# Fitting a helical minibinder to a Thermogutta protein

How do you grip a surface where greasy side chains lie among hydroxyls, charges and exposed loop backbone? Covering nonpolar groups is usually favorable, but every polar group that a binder buries gives up its water and needs a new partner. That is the problem posed by this site on the carboxypeptidase regulatory-like domain-containing protein from Thermogutta.

Target sequence: MKHVTFAALVSAALIGLAGCGDSGPSTTQVKGVVIYRGQPVEQATVMFSPVQEGKGLPAVGQTNAAGEFELLTGNKTGAVPGDYVVAISKTELVPTGEKVPKPEGGVEDVMTSKDLLPPIYKLSSTSPLKVTVEAGKRNEYKFELEDAPQAGGSR

Starting binder, 69 residues: MSEKKRMALKEAKRLVYNQRIMAEGAKTNPKLRKILLKVYPHYLQNLKDIKNEFPEFEKYYEEMKKLRL

Co-folded model of the target and the binder:
């Protein structure tokens, strides 16, 4: 009845040493929806970062008009099973008026970010969102983002 | 080390690690590349802010600049 509980997945840890980039550890589908203030969030970036630094592979997706996303890891869909911190951001870059050199020469505008979602979710270091992706399961998440209780900024 | 500095170090390491891995994947995945092009300027700015507050973390900002697609 529970034949799939075998821990055969340990072998996937160090695929990156191959350097070719077209292979990697097995992934499982991960999808979900992002809601903020009762509305789906379009064009948000959803980043799953492994909790343990320097181990595992990040997975990233972008929400559609319905606020739905599906993750990509390397050239595969999904995410490697494991524990993740989830960062969610939707930012607009606006010009500051300053310029930076381009690699070939010339300049481009210095941009700054305008956050359209609560900034606590933007960085893996500050985000309270954590999930465990499990092989053989339907990893489907609803992220209902809330304004930070202390974010009033009474400074 | 203060909690703020420890969190900044953790974030700097994570940003560089994630970018390195995803940039490699983007070579063969156009959907990933499209997302990463959008993400990279924000990663770079985040590391710039970190190194400005904690100059000893400048190496992560310099590494991120090498990881531009």
């Amino acid at each position: 009845m529970k034949h799939v509980t075998f821990a055969a997945l340990v072998s996937a840890a160090l695929i990156g040493l191959a350097g070719c980039g077209d292979s990697g550890p097995s992934t499982t589908q991960v999808k979900g929806v992002v809601i903020y203030r009762g509305q789906p969030v379009e064009q948000a970036t959803v980043m799953f970062s492994p909790v343990q630094e320097g181990k595992g592979l990040p997975a990233v997706g972008q929400t559609n008009a319905a606020g739905e996303f599906e993750l990509l890891t390397g050239n595969k869909t999904g995410a490697v099973p494991g524990d993740y911190v989830v960062a969610i951001s939707k930012t607009e870059l606006v010009p500051t008026g300053e310029k930076v050199p381009k690699p070939e020469g010339g300049v481009e505008d210095v941009m700054t970010s305008k956050d359209l979602l609560p900034p606590i979710y933007k960085l893996s270091s500050t985000s309270p969102l954590k999930v465990t992706v499990e092989a053989g399961k339907r990893n489907e998440y609803k992220f209902e983002l809330e304004d930070a209780p202390q974010a009033g900024g009474s400074r | 080390m203060s909690e703020k500095k420890r969190m900044a170090l953790k974030e700097a390491k994570r940003l560089v690690y994630n970018q390195r891995i995803m940039a490699e994947g983007a070579k063969t995945n156009p959907k990933l590349r499209k997302i990463l092009l959008k993400v990279y300027p924000h990663y770079l700015q985040n590391l710039k802010d970190i190194k400005n507050e904690f100059p000893e973390f400048e190496k992560y900002y310099e590494e991120m600049k090498k990881l531009r697609l």

The binder meets the target with two helices and the loop between them. A script picks the edits, and each mutant is made from the running best and compared with it. All structures and binding changes here are computational predictions, not experimental observations.

## 1. Y17→R

With Y17→R in the binder's first helix, predicted affinity rises. The tyrosine rests against target G54 and K55 and hydrogen-bonds to the backbone of G56. Arginine keeps these contacts and extends the hydrogen bonding to the backbones of G54 and K55, although binder R14 loses its bond to target P50.

A flexible side chain rich in hydrogen-bond donors probably suits this loop's exposed carbonyls. The mutant becomes the running best.

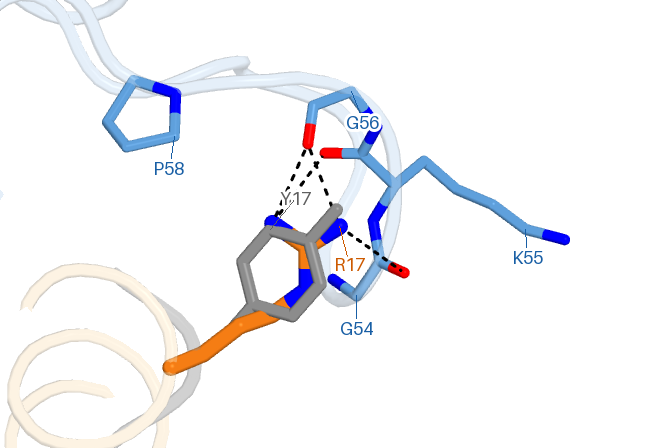
Y17→R beside target G54, K55, G56 and P58, with the old side chain in gray, the new one in orange and target residues in blue. The close-ups each come from a single predicted structure, whose polar contacts are dashed; the description keeps to bonds found in a majority of the models.

## 2. R17→D

R17→D puts an acid at the same position, and predicted affinity falls. Aspartate loses the arginine's bonds to the target loop and brings negative charge close to target E53. Binder K10 also loses its salt bridge to E53. Repulsion and missing donors probably both contribute, and R17 stays.

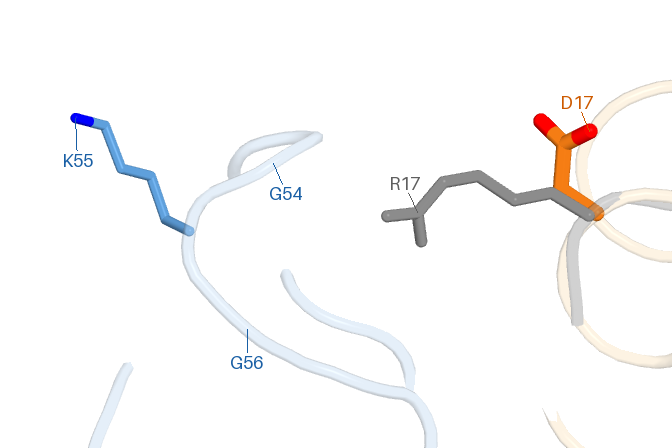
R17→D with target G54, K55 and G56.

## 3. M22→K

Computed binding goes down sharply with M22→K, further along the first helix. Methionine covers a nonpolar patch formed by target M47, P58 and V60, of which lysine touches only V60. The likely cost is trading a hydrophobic fit for a charge in greasy surroundings. New contacts from binder Q45 to target L93 and M111 do not make up for it.

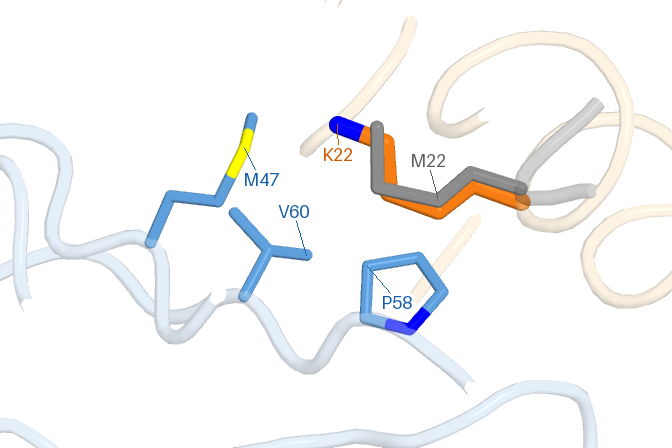
M22→K with target M47, P58 and V60.

## 4. I21→L

I21→L, in the first helix, leaves predicted affinity essentially unchanged. Both isomers lie against target L57 and P58, suggesting that this nonpolar contact tolerates a shift in branching. The running best keeps I21.

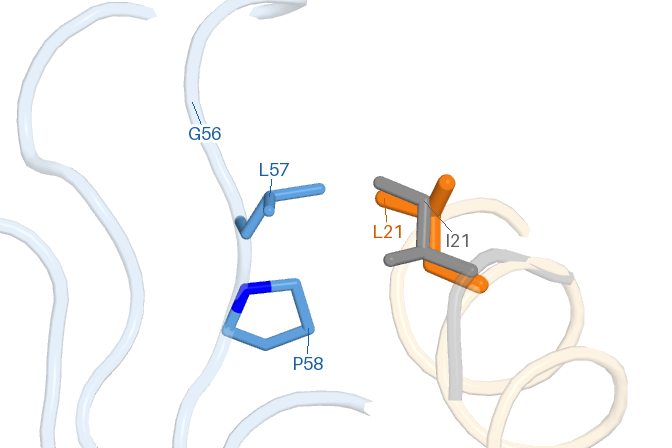
I21→L near target G56, L57 and P58.

## 5. E11→I

Predicted affinity decreases with E11→I, earlier in the first helix. Glutamate sits against target L123 and S125 and hydrogen-bonds to the backbones of S124 and S125, as well as to the S125 hydroxyl. Isoleucine retains only the L123 contact. A hydrocarbon side chain cannot partner those polar groups, which plausibly explains the loss.

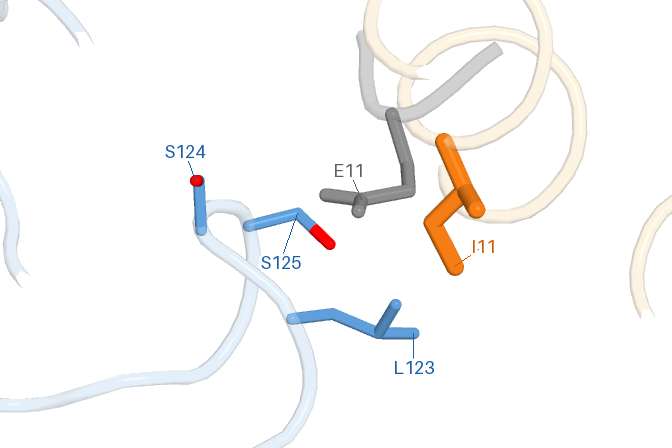
E11→I with target L123, S124 and S125.

## 6. L32→E

L32→E changes the binder's second helix, and predicted affinity falls steeply. Leucine nestles against target G74, whereas glutamate hydrogen-bonds to that residue's backbone. Elsewhere, binder E11 loses a bond to target S125, and binder R17 loses its bond to target G54.

Glycine lets a neighbor approach closely. Stripping water from a charge in such a spot may cost more than the new hydrogen bond returns.

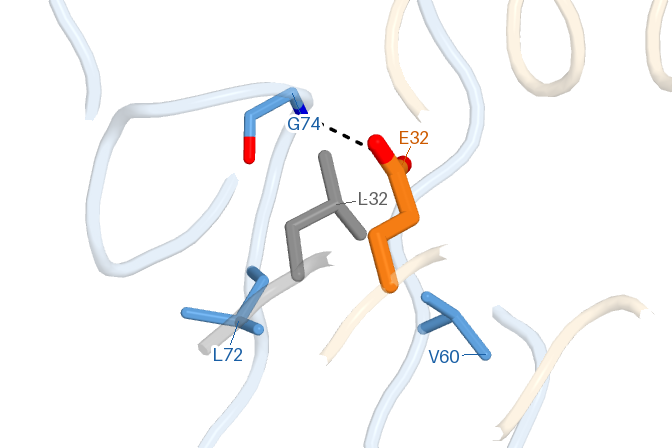
L32→E alongside target V60, L72 and G74.

## 7. L15→M

L15→M changes the first helix, and computed binding goes up. Neither side chain makes lasting contact with the target. Binder K38 regains a hydrogen bond to the backbone of target Q43 that is present in the starting design.

Methionine may adjust how the helices settle together, but the contacts do not establish a cause. This mutant, carrying R17 and M15, becomes the running best.

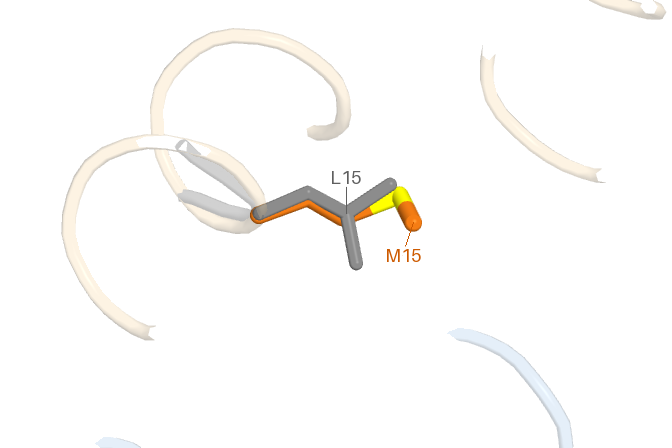
L15→M, with no target residue near enough to draw.

## 8. N52→K

Predicted affinity holds roughly steady with N52→K in the second helix. Neither residue engages the target consistently, so the added charge probably has little to act on. Binder Q45 picks up a contact with target M111, while binder Y43 loses touch with target M47. The edit is not kept.

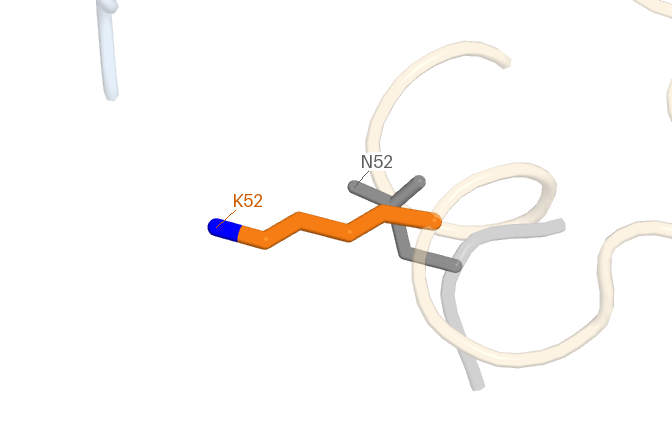
N52→K, with no target residue within drawing range.

## 9. I35→N

With I35→N in the second helix, predicted affinity decreases. Isoleucine lies along target strand residues V60, G61 and Q62. Asparagine still touches V60 and Q62 and adds a hydrogen bond to Q62, but gives up G61. Binder K38 and V39 also lose their contacts with target Q43 and T45, respectively. Nonpolar coverage of this strand seems to be worth more than the added bond.

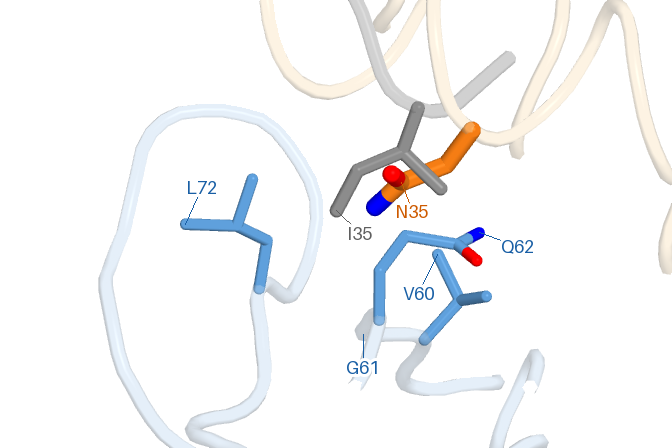
I35→N with target V60, G61, Q62 and L72.

## 10. E11→A

E11→A shortens this first-helix side chain to a methyl group, and computed binding goes down. Alanine only grazes target L123 and S125 and makes none of the glutamate's hydrogen bonds. Binder K38, V39 and Y43 lose target contacts too. Since small and bulky nonpolar residues both fare worse here, the missing polar tip is the likely common cause.

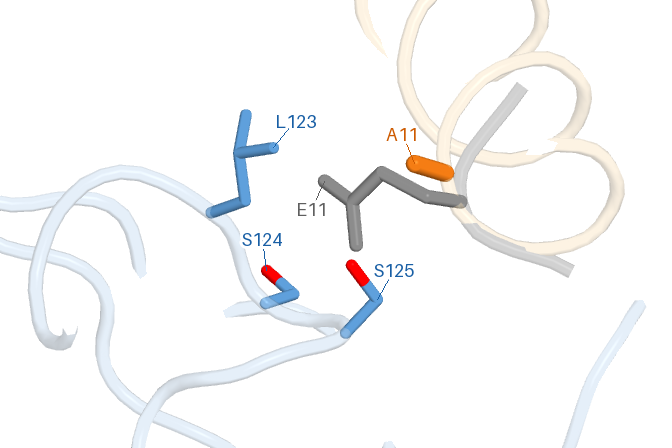
E11→A beside target L123, S124 and S125.

## 11. I21→L

I21→L, now in a first helix that carries M15, makes no appreciable difference to predicted affinity. Leucine again preserves the contacts with target L57 and P58. Binder M22 slips off target P58 and binder K38 loses its bond to target Q43, apparently at little cost. I21 remains.

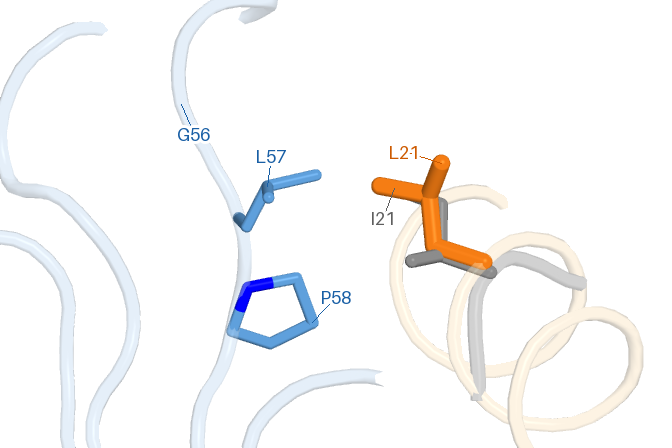
I21→L with target G56, L57 and P58.

## 12. I35→K

Predicted affinity falls with I35→K in the second helix. Lysine leaves target V60, G61 and Q62 and touches L72 instead, and the bond from binder K38 to target Q43 disappears. Together with the asparagine result, this suggests that the strand prefers a compact hydrophobic partner to a polar or charged one.

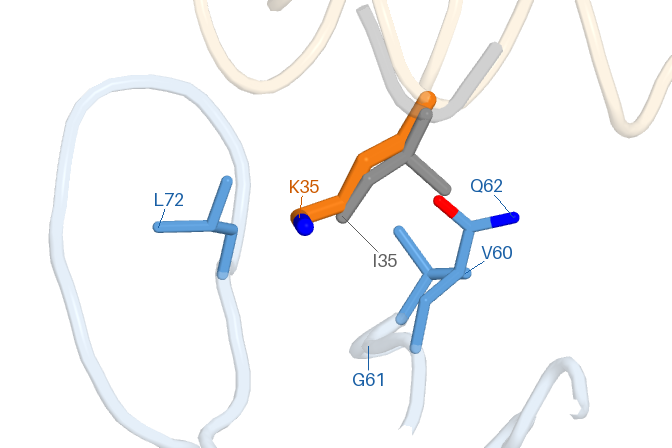
I35→K near target V60, G61, Q62 and L72.

## 13. H42→R

After H42→R in the second helix, computed binding stays about level. Histidine hydrogen-bonds to target T91 and rests against T91, E92 and L93, while arginine merely brushes target S89, T91 and K122. Binder V39 and Y43 also lose contacts. The contacts do not explain why so much change costs so little, and the running best keeps H42.

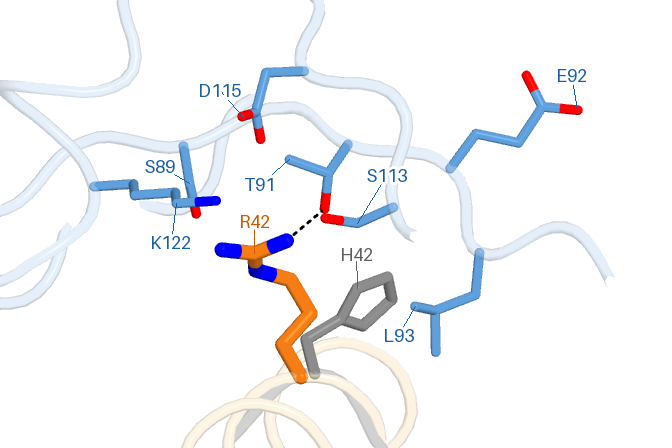
H42→R among target S89, T91, E92, L93, S113, D115 and K122.

## 14. N18→Q

N18→Q lengthens a first-helix amide by one methylene, and predicted affinity decreases. Both residues hydrogen-bond to target S49 and touch P58, so the local contacts offer no explanation. Further away, binder K38 and Y43 disengage from target Q43 and M47. The longer side chain may shift how the binder sits, though this is conjecture.

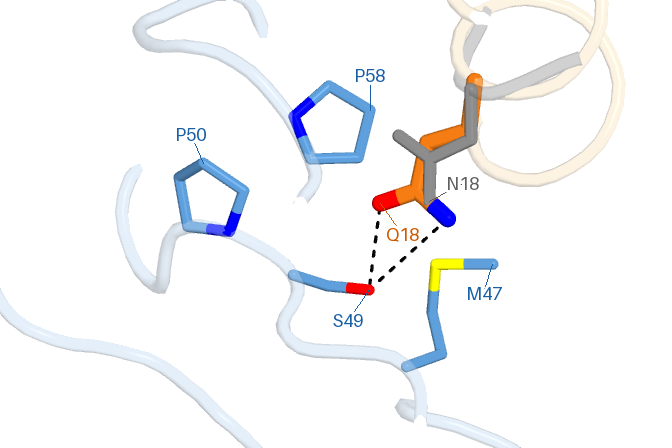
N18→Q with target M47, S49, P50 and P58.

## 15. L32→K

With L32→K in the second helix, computed binding goes down by a wide margin. Lysine abandons target G74 for V60. In the binder's loop, N29 loses its bond to the G74 backbone and its contact with target N75, and binder K38 lets go of target Q43. Both signs of charge are costly at position 32, which points to a need for nonpolar packing.

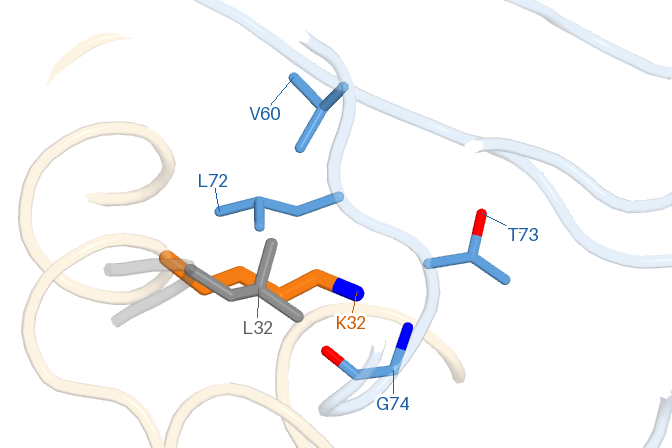
L32→K beside target V60, L72, T73 and G74.

## 16. E11→Q

E11→Q removes a charge from the first helix, and predicted affinity hardly moves. Glutamine reproduces the glutamate's contacts with target L123 and S125 and its hydrogen bonds to S124 and S125. Set against isoleucine and alanine, this implies that hydrogen bonding matters more here than charge. The running best retains E11.

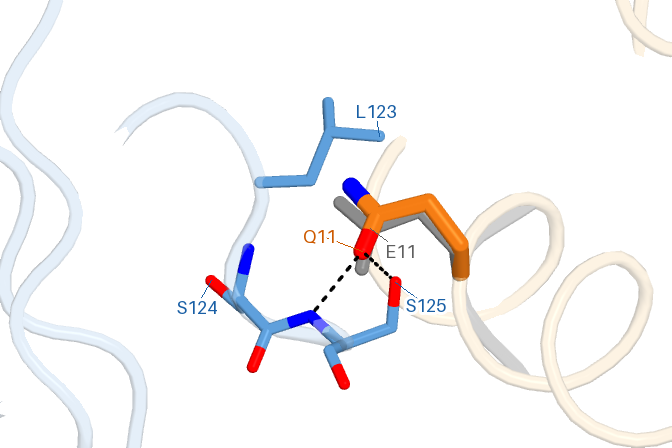
E11→Q with target L123, S124 and S125.

## What this target wants from a binder

The best design overall carries Y17→R and L15→M, and its predicted affinity is far higher than that of the starting binder.

Final sequence: MSEKKRMALKEAKRMVRNQRIMAEGAKTNPKLRKILLKVYPHYLQNLKDIKNEFPEFEKYYEEMKKLRL

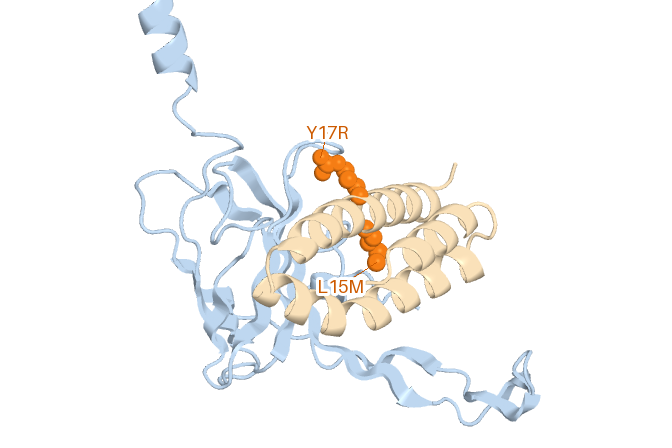
The final complex, with the target in pale blue, the binder in pale orange and the side chains from Y17→R and L15→M as orange spheres.

At the target's polar groups, the predictions favor hydrogen-bonding partners of suitable reach. Binder position 17 does best with arginine, which engages the backbone of target G54 to G56, and poorly with aspartate near target E53. Binder position 11 takes glutamate or glutamine to meet target S124 and S125. At binder position 18, facing target S49, asparagine is preferred to the longer glutamine.

Elsewhere, the predictions favor hydrophobic side chains: binder M22 over target M47, P58 and V60, binder L32 against target G74, and binder I35 along target V60 to Q62. Methionine is also favored at binder position 15, apparently indirectly. The binder tolerates leucine at 21, arginine at 42 and lysine at 52, with no clear gain.

The changes to avoid, according to the predictions, are above all lysine at binder position 22 and either charge at 32, followed by polar residues at 35 and nonpolar ones at 11. At both 32 and 35, a new hydrogen bond fails to make up for the hydrophobic side chain it replaces.